# Antibody substitutions on the helical face of a metal-sensitive repressor

The surface this antibody Fv covers is almost entirely helical and belongs to a metal-sensitive transcriptional repressor from Clostridia. It mixes acidic and basic side chains with methionines and small polar residues. All structures and outcomes here come from computation, and none from a binding measurement.

Target sequence: MAASEKEDILMRLRTIRGHISGIEKMIEEEKECADILVQVSAVTSSMNKVKNMLNRHFVDHCLDKVITEEKDLKSEVSKILDNILKFNE

Starting binder: VH: EVQLVQSGAEVKKPGASVKVSCKASGYTFTDYGMHWVRQAPGQGLEWIGGIDPEKGKTYYRRKFQGRVTMTADTSTSTVYMELSSLRSEDTAVYYCARLAYEDDTGLGILNYWGQGTLVTVSS VL: DVQVTQSPSSLSASVGDRVTITCRSSQSVQPGNINNSLSWYLHKPGKAPQLLIYDISLRRSGVPDRFSGSGSGTDFTLTISSLQPEDFATYYCLQAKGYTLTFGQGTKVEIK

This is the structural model for those sequences.
């Protein structure tokens, strides 16, 4: 994983962590449920972005094995498909 | 390695237009928004606007609305900012800067910057 | 519209001094708010600006630990615990709310 890609993912994860703490506080203060749900939705969308970034990294890793380690293309494509199916439940 | 490389310095007369380019490399171009910030001599940083390169959607500071156009060319990973009806107060260094996130919520952290482009407007 | 005010506009300090720069926003900012955030930048003449602190208090990788950010609500602070010669620069806070970015007017830090 490239250093800049790692930093981008970590910056997003750290921000999500702070946002979750904000949601905890909203619940403790008994804020309106609709307002809390807006924030939960925003966190969910941001986590989906992290998942997509990690999936792209996994695909790139598999393709690199074909190019640099001469791994079988069919085998690596199969791994990519298995990963996609696993994380779309 | 993320890099943002801008086009060279420009000298323009009042009333002309200028188009500055920003070529991105080292990351997936369409995953991150690109913004433009300028600094006039003796002044602070001033946000101009930004573009979502995936959707082509633009956001302009009100003061520049009608004079600025931002475009993205995904085939060359390049963003352009065109500023028209130039005035002497538009003399500034113009920076492109990448957002750390691309989403509708607008979290704006400018984590990578171009080297800057000096635009001089003089008669 | 979001308004962001920095103070002071400039300051002079000696190497080793503790320096404090404040940023006040017309709109409240909470840590971890994805659509309303506050960050700090360093800008030296002839160079591009550099991100120092994001989401109020988080240091970017490679930023020395003498830089710290804090604050809540509308009042935010960048602190340099022991000023070094390379810290001579202009510092900006940035509030990003929705699709709009608003810089403070900047604080020039000069070494005595």
């Amino acid at each position: 994983m490239a250093a800049s890609e790692k930093e981008d993912i970590l910056m997003r994860l750290r921000t999500i962590r702070g946002h979750i703490s904000g949601i905890e506080k909203m619940i403790e203060e008994e804020k309106e449920c609709a307002d809390i749900l807006v924030q939960v939705s925003a966190v969910t969308s941001s986590m989906n972005k992290v998942k997509n970034m990690l999936n792209r990294h996994f695909v790139d890793h598999c393709l690199d094995k074909v190019i640099t380690e001469e791994k079988d293309l069919k085998s690596e494509v199969s791994k990519i498909l298995d990963n996609i199916l696993k994380f779309n439940e | 390695e993320v890099q943002l490389v801008q086009s060279g310095a420009e000298v323009k007369k009042p009333g002309a237009s200028v188009k500055v380019s920003c070529k991105a490399s080292g990351y997936t171009f369409t995953d991150y928004g690109m913004h433009w910030v300028r600094q006039a001599p003796g002044q602070g940083l001033e946000w101009i606007g930004g573009i979502d390169p995936e959707k082509g959607k633009t956001y302009y500071r009100r003061k520049f609305q009608g004079r600025v156009t931002m475009t993205a060319d995904t085939s060359t990973s390049t963003v352009y900012m065109e500023l028209s009806s130039l005035r002497s107060e538009d003399t500034a260094v113009y920076y492109c800067a990448r957002l750390a996130y691309e989403d509708d919520t607008g979290l704006g952290i400018l984590n990578y910057w171009g080297q800057g482009t000096l635009v001089t407007v003089s008669s | 519209d979001v308004q962001v005010t920095q103070s002071p506009s400039s300051l002079s300090a000696s190497v080793g001094d503790r320096v404090t720069i404040t940023c006040r926003s017309s709109q409240s900012v909470q840590p971890g708010n994805i659509n309303n955030s506050l960050s700090w930048y360093l800008h030296k003449p002839g160079k591009a600006p550099q991100l120092l602190i994001y989401d109020i208090s988080l240091r970017r990788s490679g930023v020395p630990d003498r830089f710290s950010g804090s604050g809540s609500g509308t009042d935010f602070t960048l602190t340099i615990s022991s000023l070094q010669p390379e810290d001579f620069a202009t510092y900006y806070c940035l509030q990003a709310k929705g699709y709009t970015l608003t810089f403070g007017q900047g604080t020039k830090v000069e070494i005595k």

Numbering is sequential along each chain, and binder residues are marked VH or VL. At the start, target Asp8 meets VH Tyr32, Arg98 and Asn111, while target Met11 lies against VH Ala100, Ile109 and Asn111 and VL Tyr54. Each design is made from and compared with the current lead, the best design so far.

## The rim of the interface

What does VH Y112H with VL P31D do?

Prediction: Binding is expected to stay about the same, so the start remains the lead. VH Tyr112 in CDR-H3 only grazes target Ser4, Glu7 and Asp8, and histidine grazes just Asp8. In CDR-L1, VL position 31 trades a marginal contact with target Gly18 for one with Lys25.

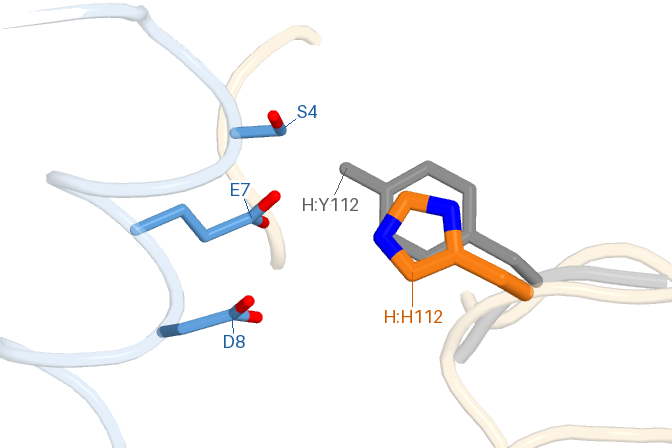
VH Y112H near target Ser4, Glu7 and Asp8, with the old side chain gray, the new one orange and target residues blue. In every panel, a dashed line is a polar contact in that particular model; only those that persist from model to model count as bonds in the text.

How does VL G32S fare?

Prediction: Modelled binding is essentially unchanged, and the substitution is set aside. This CDR-L1 glycine brushes target Gly18 and His19, and serine finds no lasting partner.

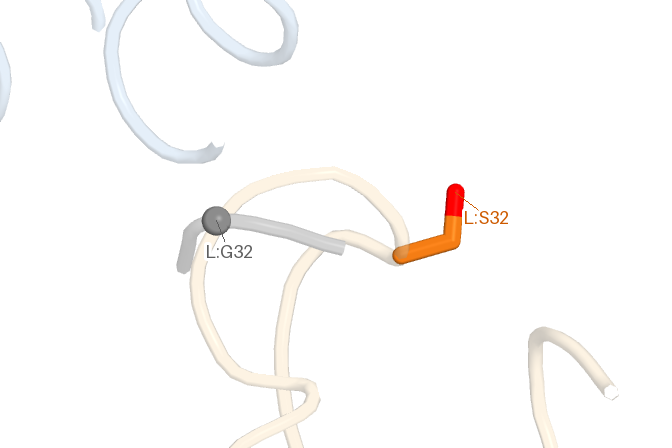
VL G32S, with the old binder laid onto the new pose and no target residue close enough to draw.

## Around target Asp8 and Arg12

What follows from VH Y32R with VL R60N?

Prediction: The pair is predicted to diminish binding. In the lead, VH Tyr32 of CDR-H1 rests against target Asp8 and hydrogen-bonds to it, while VL Arg60 of CDR-L2 forms a salt bridge with target Glu7. The design cannot be placed reliably, so its contacts are unknown and either substitution could be responsible.

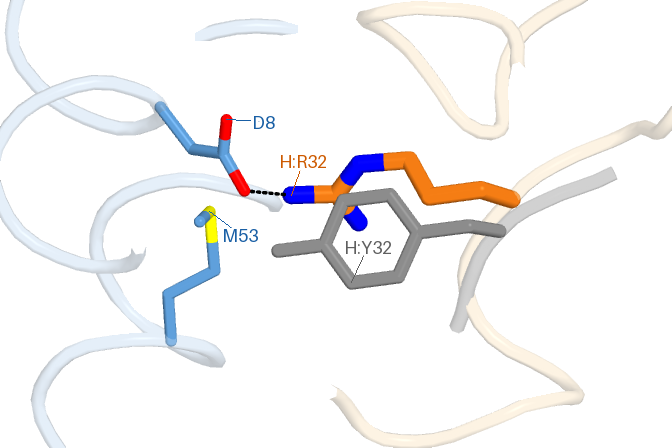
VH Y32R with target Asp8 and Met53.

What happens with VH A100I?

Prediction: Isoleucine is predicted to boost binding, and this design becomes the current lead. Both residues touch target Met11 from CDR-H3, but the larger hydrocarbon probably fills the space beside the methionine better. Nearby, packing against target Arg12 passes from VH Tyr101 to VH Leu107.

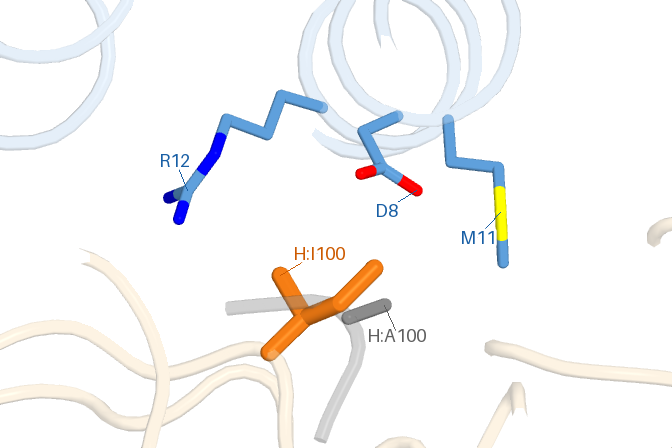
VH A100I among target Asp8, Met11 and Arg12.

How does the lead respond to VH E102D with VL G32Y?

Prediction: A boost in binding is predicted, and both substitutions are carried forward. VH Glu102 in CDR-H3 forms a salt bridge with target Arg12 and lies against Lys49. The shorter aspartate keeps both contacts, adding a salt bridge to Lys49 and a hydrogen bond to target Ser46. VH Asp103 and Asp104 now also pair with that lysine, while VH Asp31 lets go of it and VH Ile100 leaves target Met11.

VL Tyr32 replaces glycine's backbone hydrogen bond to target His19 with one to Gln39, and its side chain reaches target Met26. The gain could come from the gathered acids, the new ring or both.

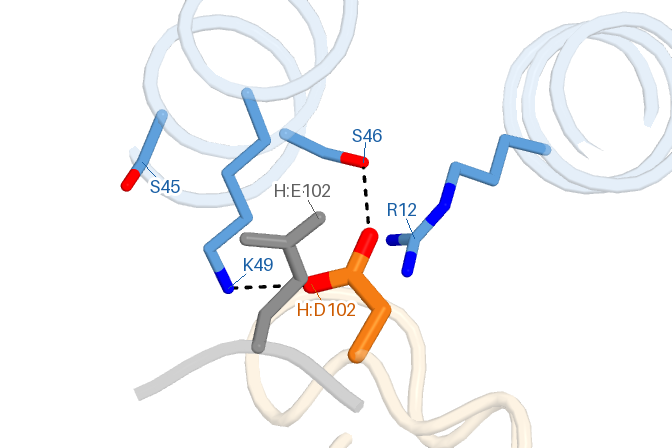
VH E102D with target Arg12, Ser45, Ser46 and Lys49.

What is the effect of VH Y32F/R98Y?

Prediction: This design is predicted to diminish binding sharply. VH Phe32 still rests on target Asp8 but lacks the hydroxyl for a hydrogen bond. At the base of CDR-H3, VH Tyr98 loses arginine's salt bridge to the same aspartate and makes no stable contact. Depriving the carboxylate of these polar partners is the likely cost, despite new packing between VH Asn111 and target Met11.

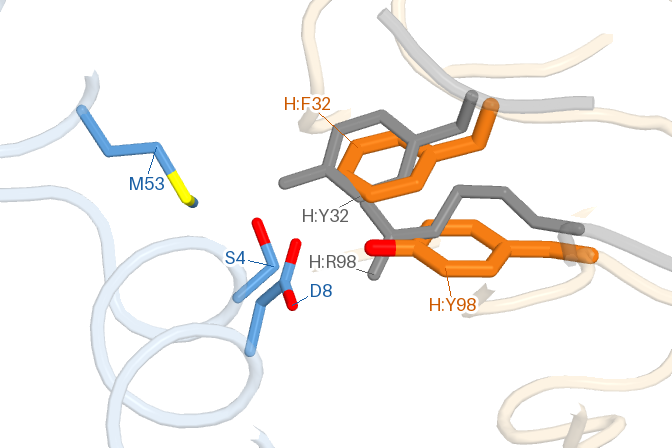
VH Y32F/R98Y with target Ser4, Asp8 and Met53.

## Target Met11 and its surroundings

What comes of VH D104S with VL Y54K/D55T?

Prediction: Computed binding is greatly diminished. In the lead, VH Asp104 pairs with target Lys49 and hydrogen-bonds to Ser45, the framework residue VL Tyr54 covers target Met11, and VL Asp55 skims target Thr15. No dependable pose emerges for the design. Removing an acid from beside a lysine and putting a charge beside a methionine are both plausible costs.

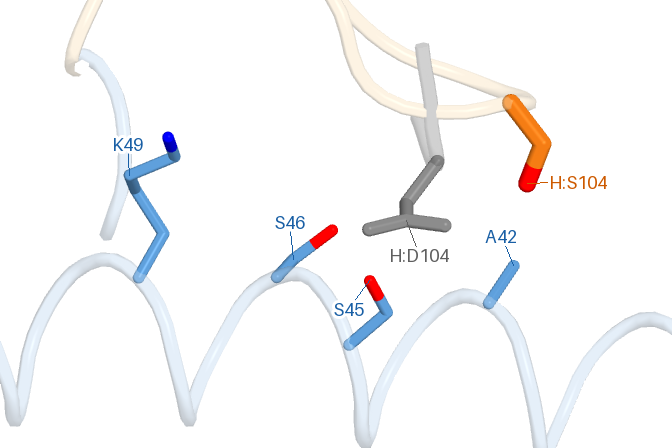
VH D104S with target Ala42, Ser45, Ser46 and Lys49.

How does VH Y32D/I109E with VL Y54E compare?

Prediction: These substitutions are predicted to diminish binding severely. VH Ile109 and VL Tyr54 give target Met11 nonpolar neighbours in the lead, and VH Tyr32 bonds to target Asp8. The new arrangement is too uncertain to read, but carboxylates would be expected to suit methionine poorly and to repel aspartate.

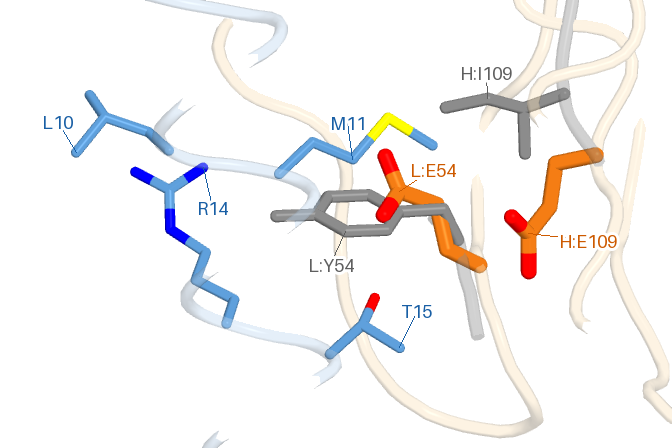
VL Y54E and VH I109E with target Leu10, Met11, Arg14 and Thr15.

What does VH R98G/Y101F do?

Prediction: Binding is predicted to diminish markedly. Glycine gives up the salt bridge from VH Arg98 to target Asp8, whereas VH Phe101 keeps tyrosine's backbone hydrogen bond to target Arg12. VH Tyr112 also loses target Ser4 and Glu7, and VH Asp104 loses target Ser46. The contacts point toward the missing arginine, though it is not changed alone.

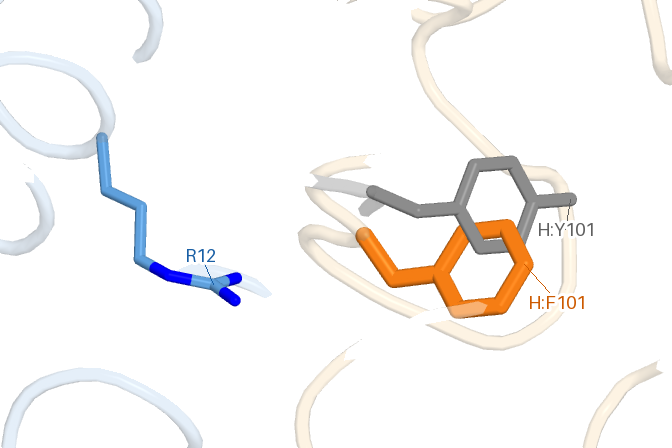
VH Y101F beside target Arg12.

What happens with VH N111I?

Prediction: Predicted binding holds about level, and the lead keeps asparagine. This CDR-H3 position exchanges a hydrogen bond to target Asp8 for packing against Met11. Meanwhile VL Arg60 loses contact with that methionine and VL Tyr32 gains target Lys25, so the changes may roughly cancel.

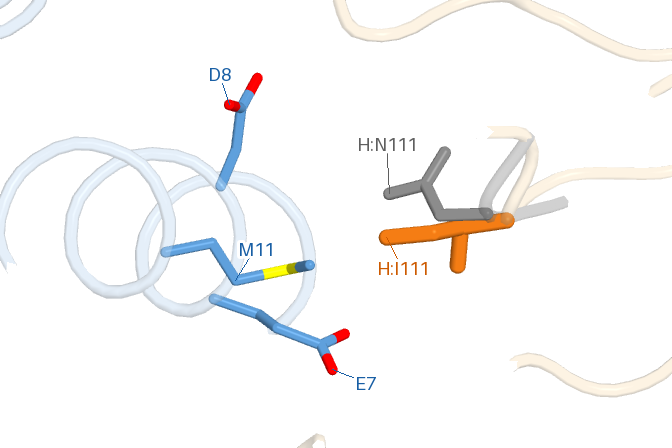
VH N111I with target Glu7, Asp8 and Met11.

How does VH I100L/Y101F with VL L58N fare?

Prediction: Together they are predicted to boost binding, and all three enter the current lead. VH Ile100 lies against target Asp8, while leucine, which branches farther from the backbone, reaches Met11 as well. VH Phe101 retains the backbone hydrogen bond to target Arg12. In CDR-L2, VL Asn58 only brushes target Arg14, where leucine sat snugly.

Elsewhere, VL Tyr32 gains target Lys31 and VL Ile34 gains target Gly22. A better fit at VH position 100 is plausible, but its share cannot be separated.

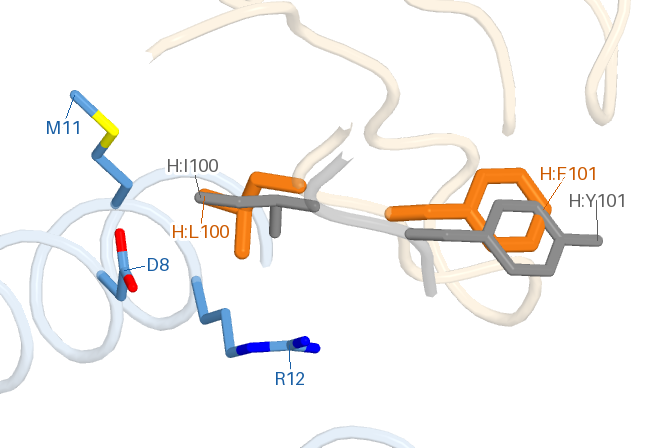
VH I100L/Y101F with target Asp8, Met11 and Arg12.

What follows from VH L100R?

Prediction: Arginine is predicted to diminish binding substantially. It hydrogen-bonds to target Thr15 and the Met11 backbone, but surrenders leucine's packing against Asp8 and Met11. VH Tyr32 and Thr105 also lose their packing, and VH Asp104 loses its salt bridge to target Lys49. The site appears to prefer a medium-sized nonpolar side chain, even with an acid close by.

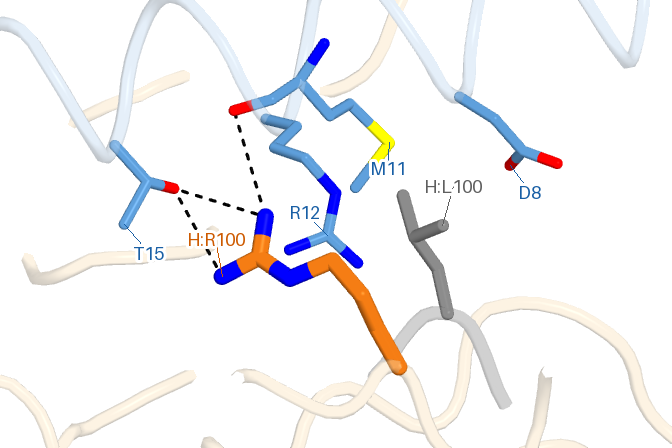
VH L100R with target Asp8, Met11, Arg12 and Thr15.

## The flanks at target Lys49 and Glu7

What is the effect of VH T105Y with VL Y54W?

Prediction: Modelled binding is strongly diminished. VH Thr105 in CDR-H3 touches target Thr15, whereas tyrosine lies against target Val38 and Ala42. VL Trp54 keeps target Met11 and adds Arg14. The binder shifts, and although it gains some packing, VH Phe101 and Asp102 lose their polar links to target Arg12, and VH Asp102 its bond to target Ser46. The added bulk may push the loop out of register.

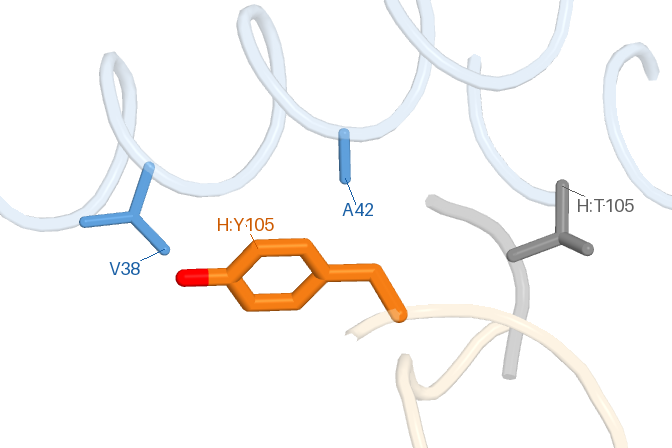
VH T105Y with target Val38 and Ala42, the old binder laid onto the new pose.

What comes of VH D104H with VL R60G?

Prediction: The combination is predicted to diminish binding. VH His104 stays against target Ala42 and Ser45 but lacks aspartate's salt bridge to Lys49 and hydrogen bond to Ser45. VL Gly60 loses the salt bridge to target Glu7 and scarcely reaches Met11. VH Ile109 and Tyr112 lose contacts too. Either missing charge pair could matter.

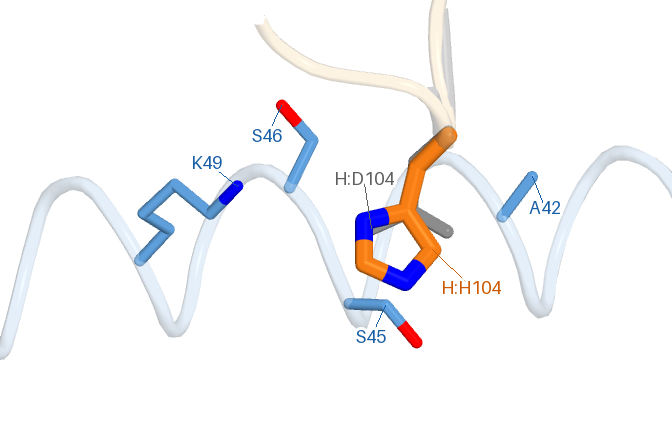
VH D104H with target Ala42, Ser45, Ser46 and Lys49.

How does VH R98H with VL Y32F/R60E compare?

Prediction: Binding is expected to diminish steeply. The design has no trustworthy pose, so any explanation rests on the lead's contacts. A mostly neutral histidine would poorly replace VH Arg98 at target Asp8, and VL Glu60 could repel target Glu7. VL Phe32 also lacks the hydroxyl that presumably makes tyrosine's hydrogen bond to target Glu29.

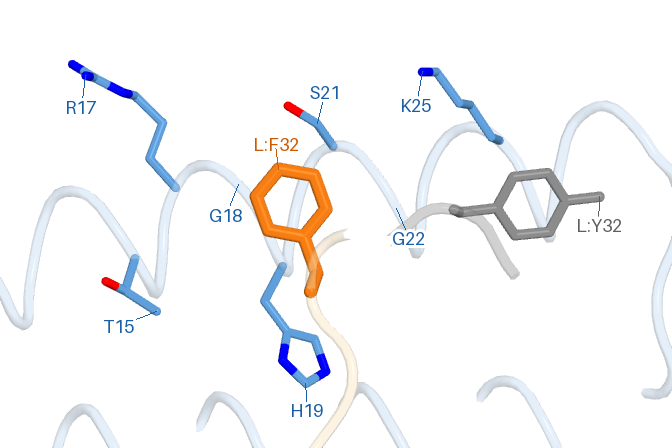
VL Y32F, with the variant laid onto the earlier design's pose, near target residues including His19, Gly22 and Lys25.

What does VH D102Y/D104L do?

Prediction: The pair is predicted to diminish binding, and the lead stands. VH Tyr102 holds none of aspartate's contacts with target Arg12, Ser46 and Lys49, and VH Leu104 keeps only target Ala42. VH Asp31 and Glu54 pick up salt bridges to target Lys49, which may cushion the loss.

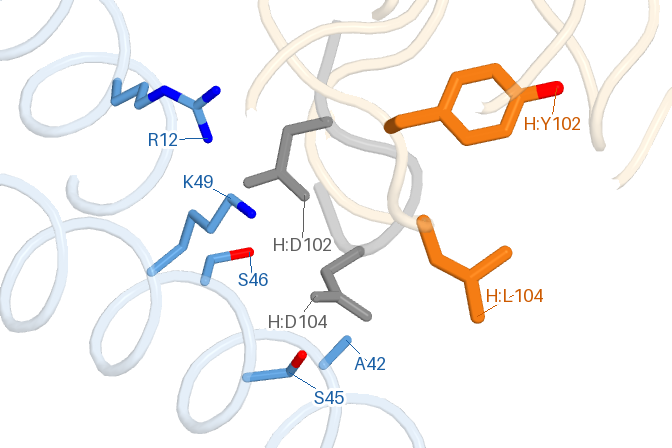
VH D102Y/D104L with target Arg12, Ala42, Ser45, Ser46 and Lys49.

## The whole interface

The best design overall carries VH A100L/Y101F/E102D and VL G32Y/L58N. It is predicted to bind far better than the start, with moderate confidence in the modelled interface.

Final binder: VH: EVQLVQSGAEVKKPGASVKVSCKASGYTFTDYGMHWVRQAPGQGLEWIGGIDPEKGKTYYRRKFQGRVTMTADTSTSTVYMELSSLRSEDTAVYYCARLLFDDDTGLGILNYWGQGTLVTVSS VL: DVQVTQSPSSLSASVGDRVTITCRSSQSVQPYNINNSLSWYLHKPGKAPQLLIYDISNRRSGVPDRFSGSGSGTDFTLTISSLQPEDFATYYCLQAKGYTLTFGQGTKVEIK

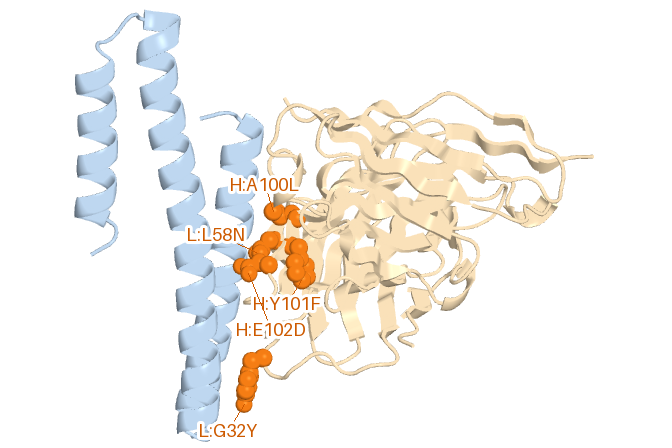
The final complex, with the target pale blue, the binder pale orange and side chains that differ from the start as orange spheres.

The predictions favor polar partners for the target's acids: VH Arg98 and Tyr32 at target Asp8, and VL Arg60 at target Glu7. Around target Met11 they favor nonpolar surface, supplied by VH Leu100, VH Ile109 and VL Tyr54. Aspartates at VH positions 102 to 104 suit the basic and hydroxyl groups of target Arg12, Ser45, Ser46 and Lys49, while VL Tyr32 and Ile34 extend the packing to target Gly22 and Met26.

They disfavor charges beside target Met11, removal of the CDR-H3 acids, and added bulk at VH 105 and VL 54 together. Every design that replaces VH Arg98 has much weaker predicted binding, although each carries other substitutions too. Most of these preferences rest on combined changes. The most direct evidence is at VH position 100, where the predictions favor a branched hydrocarbon over a small or charged side chain.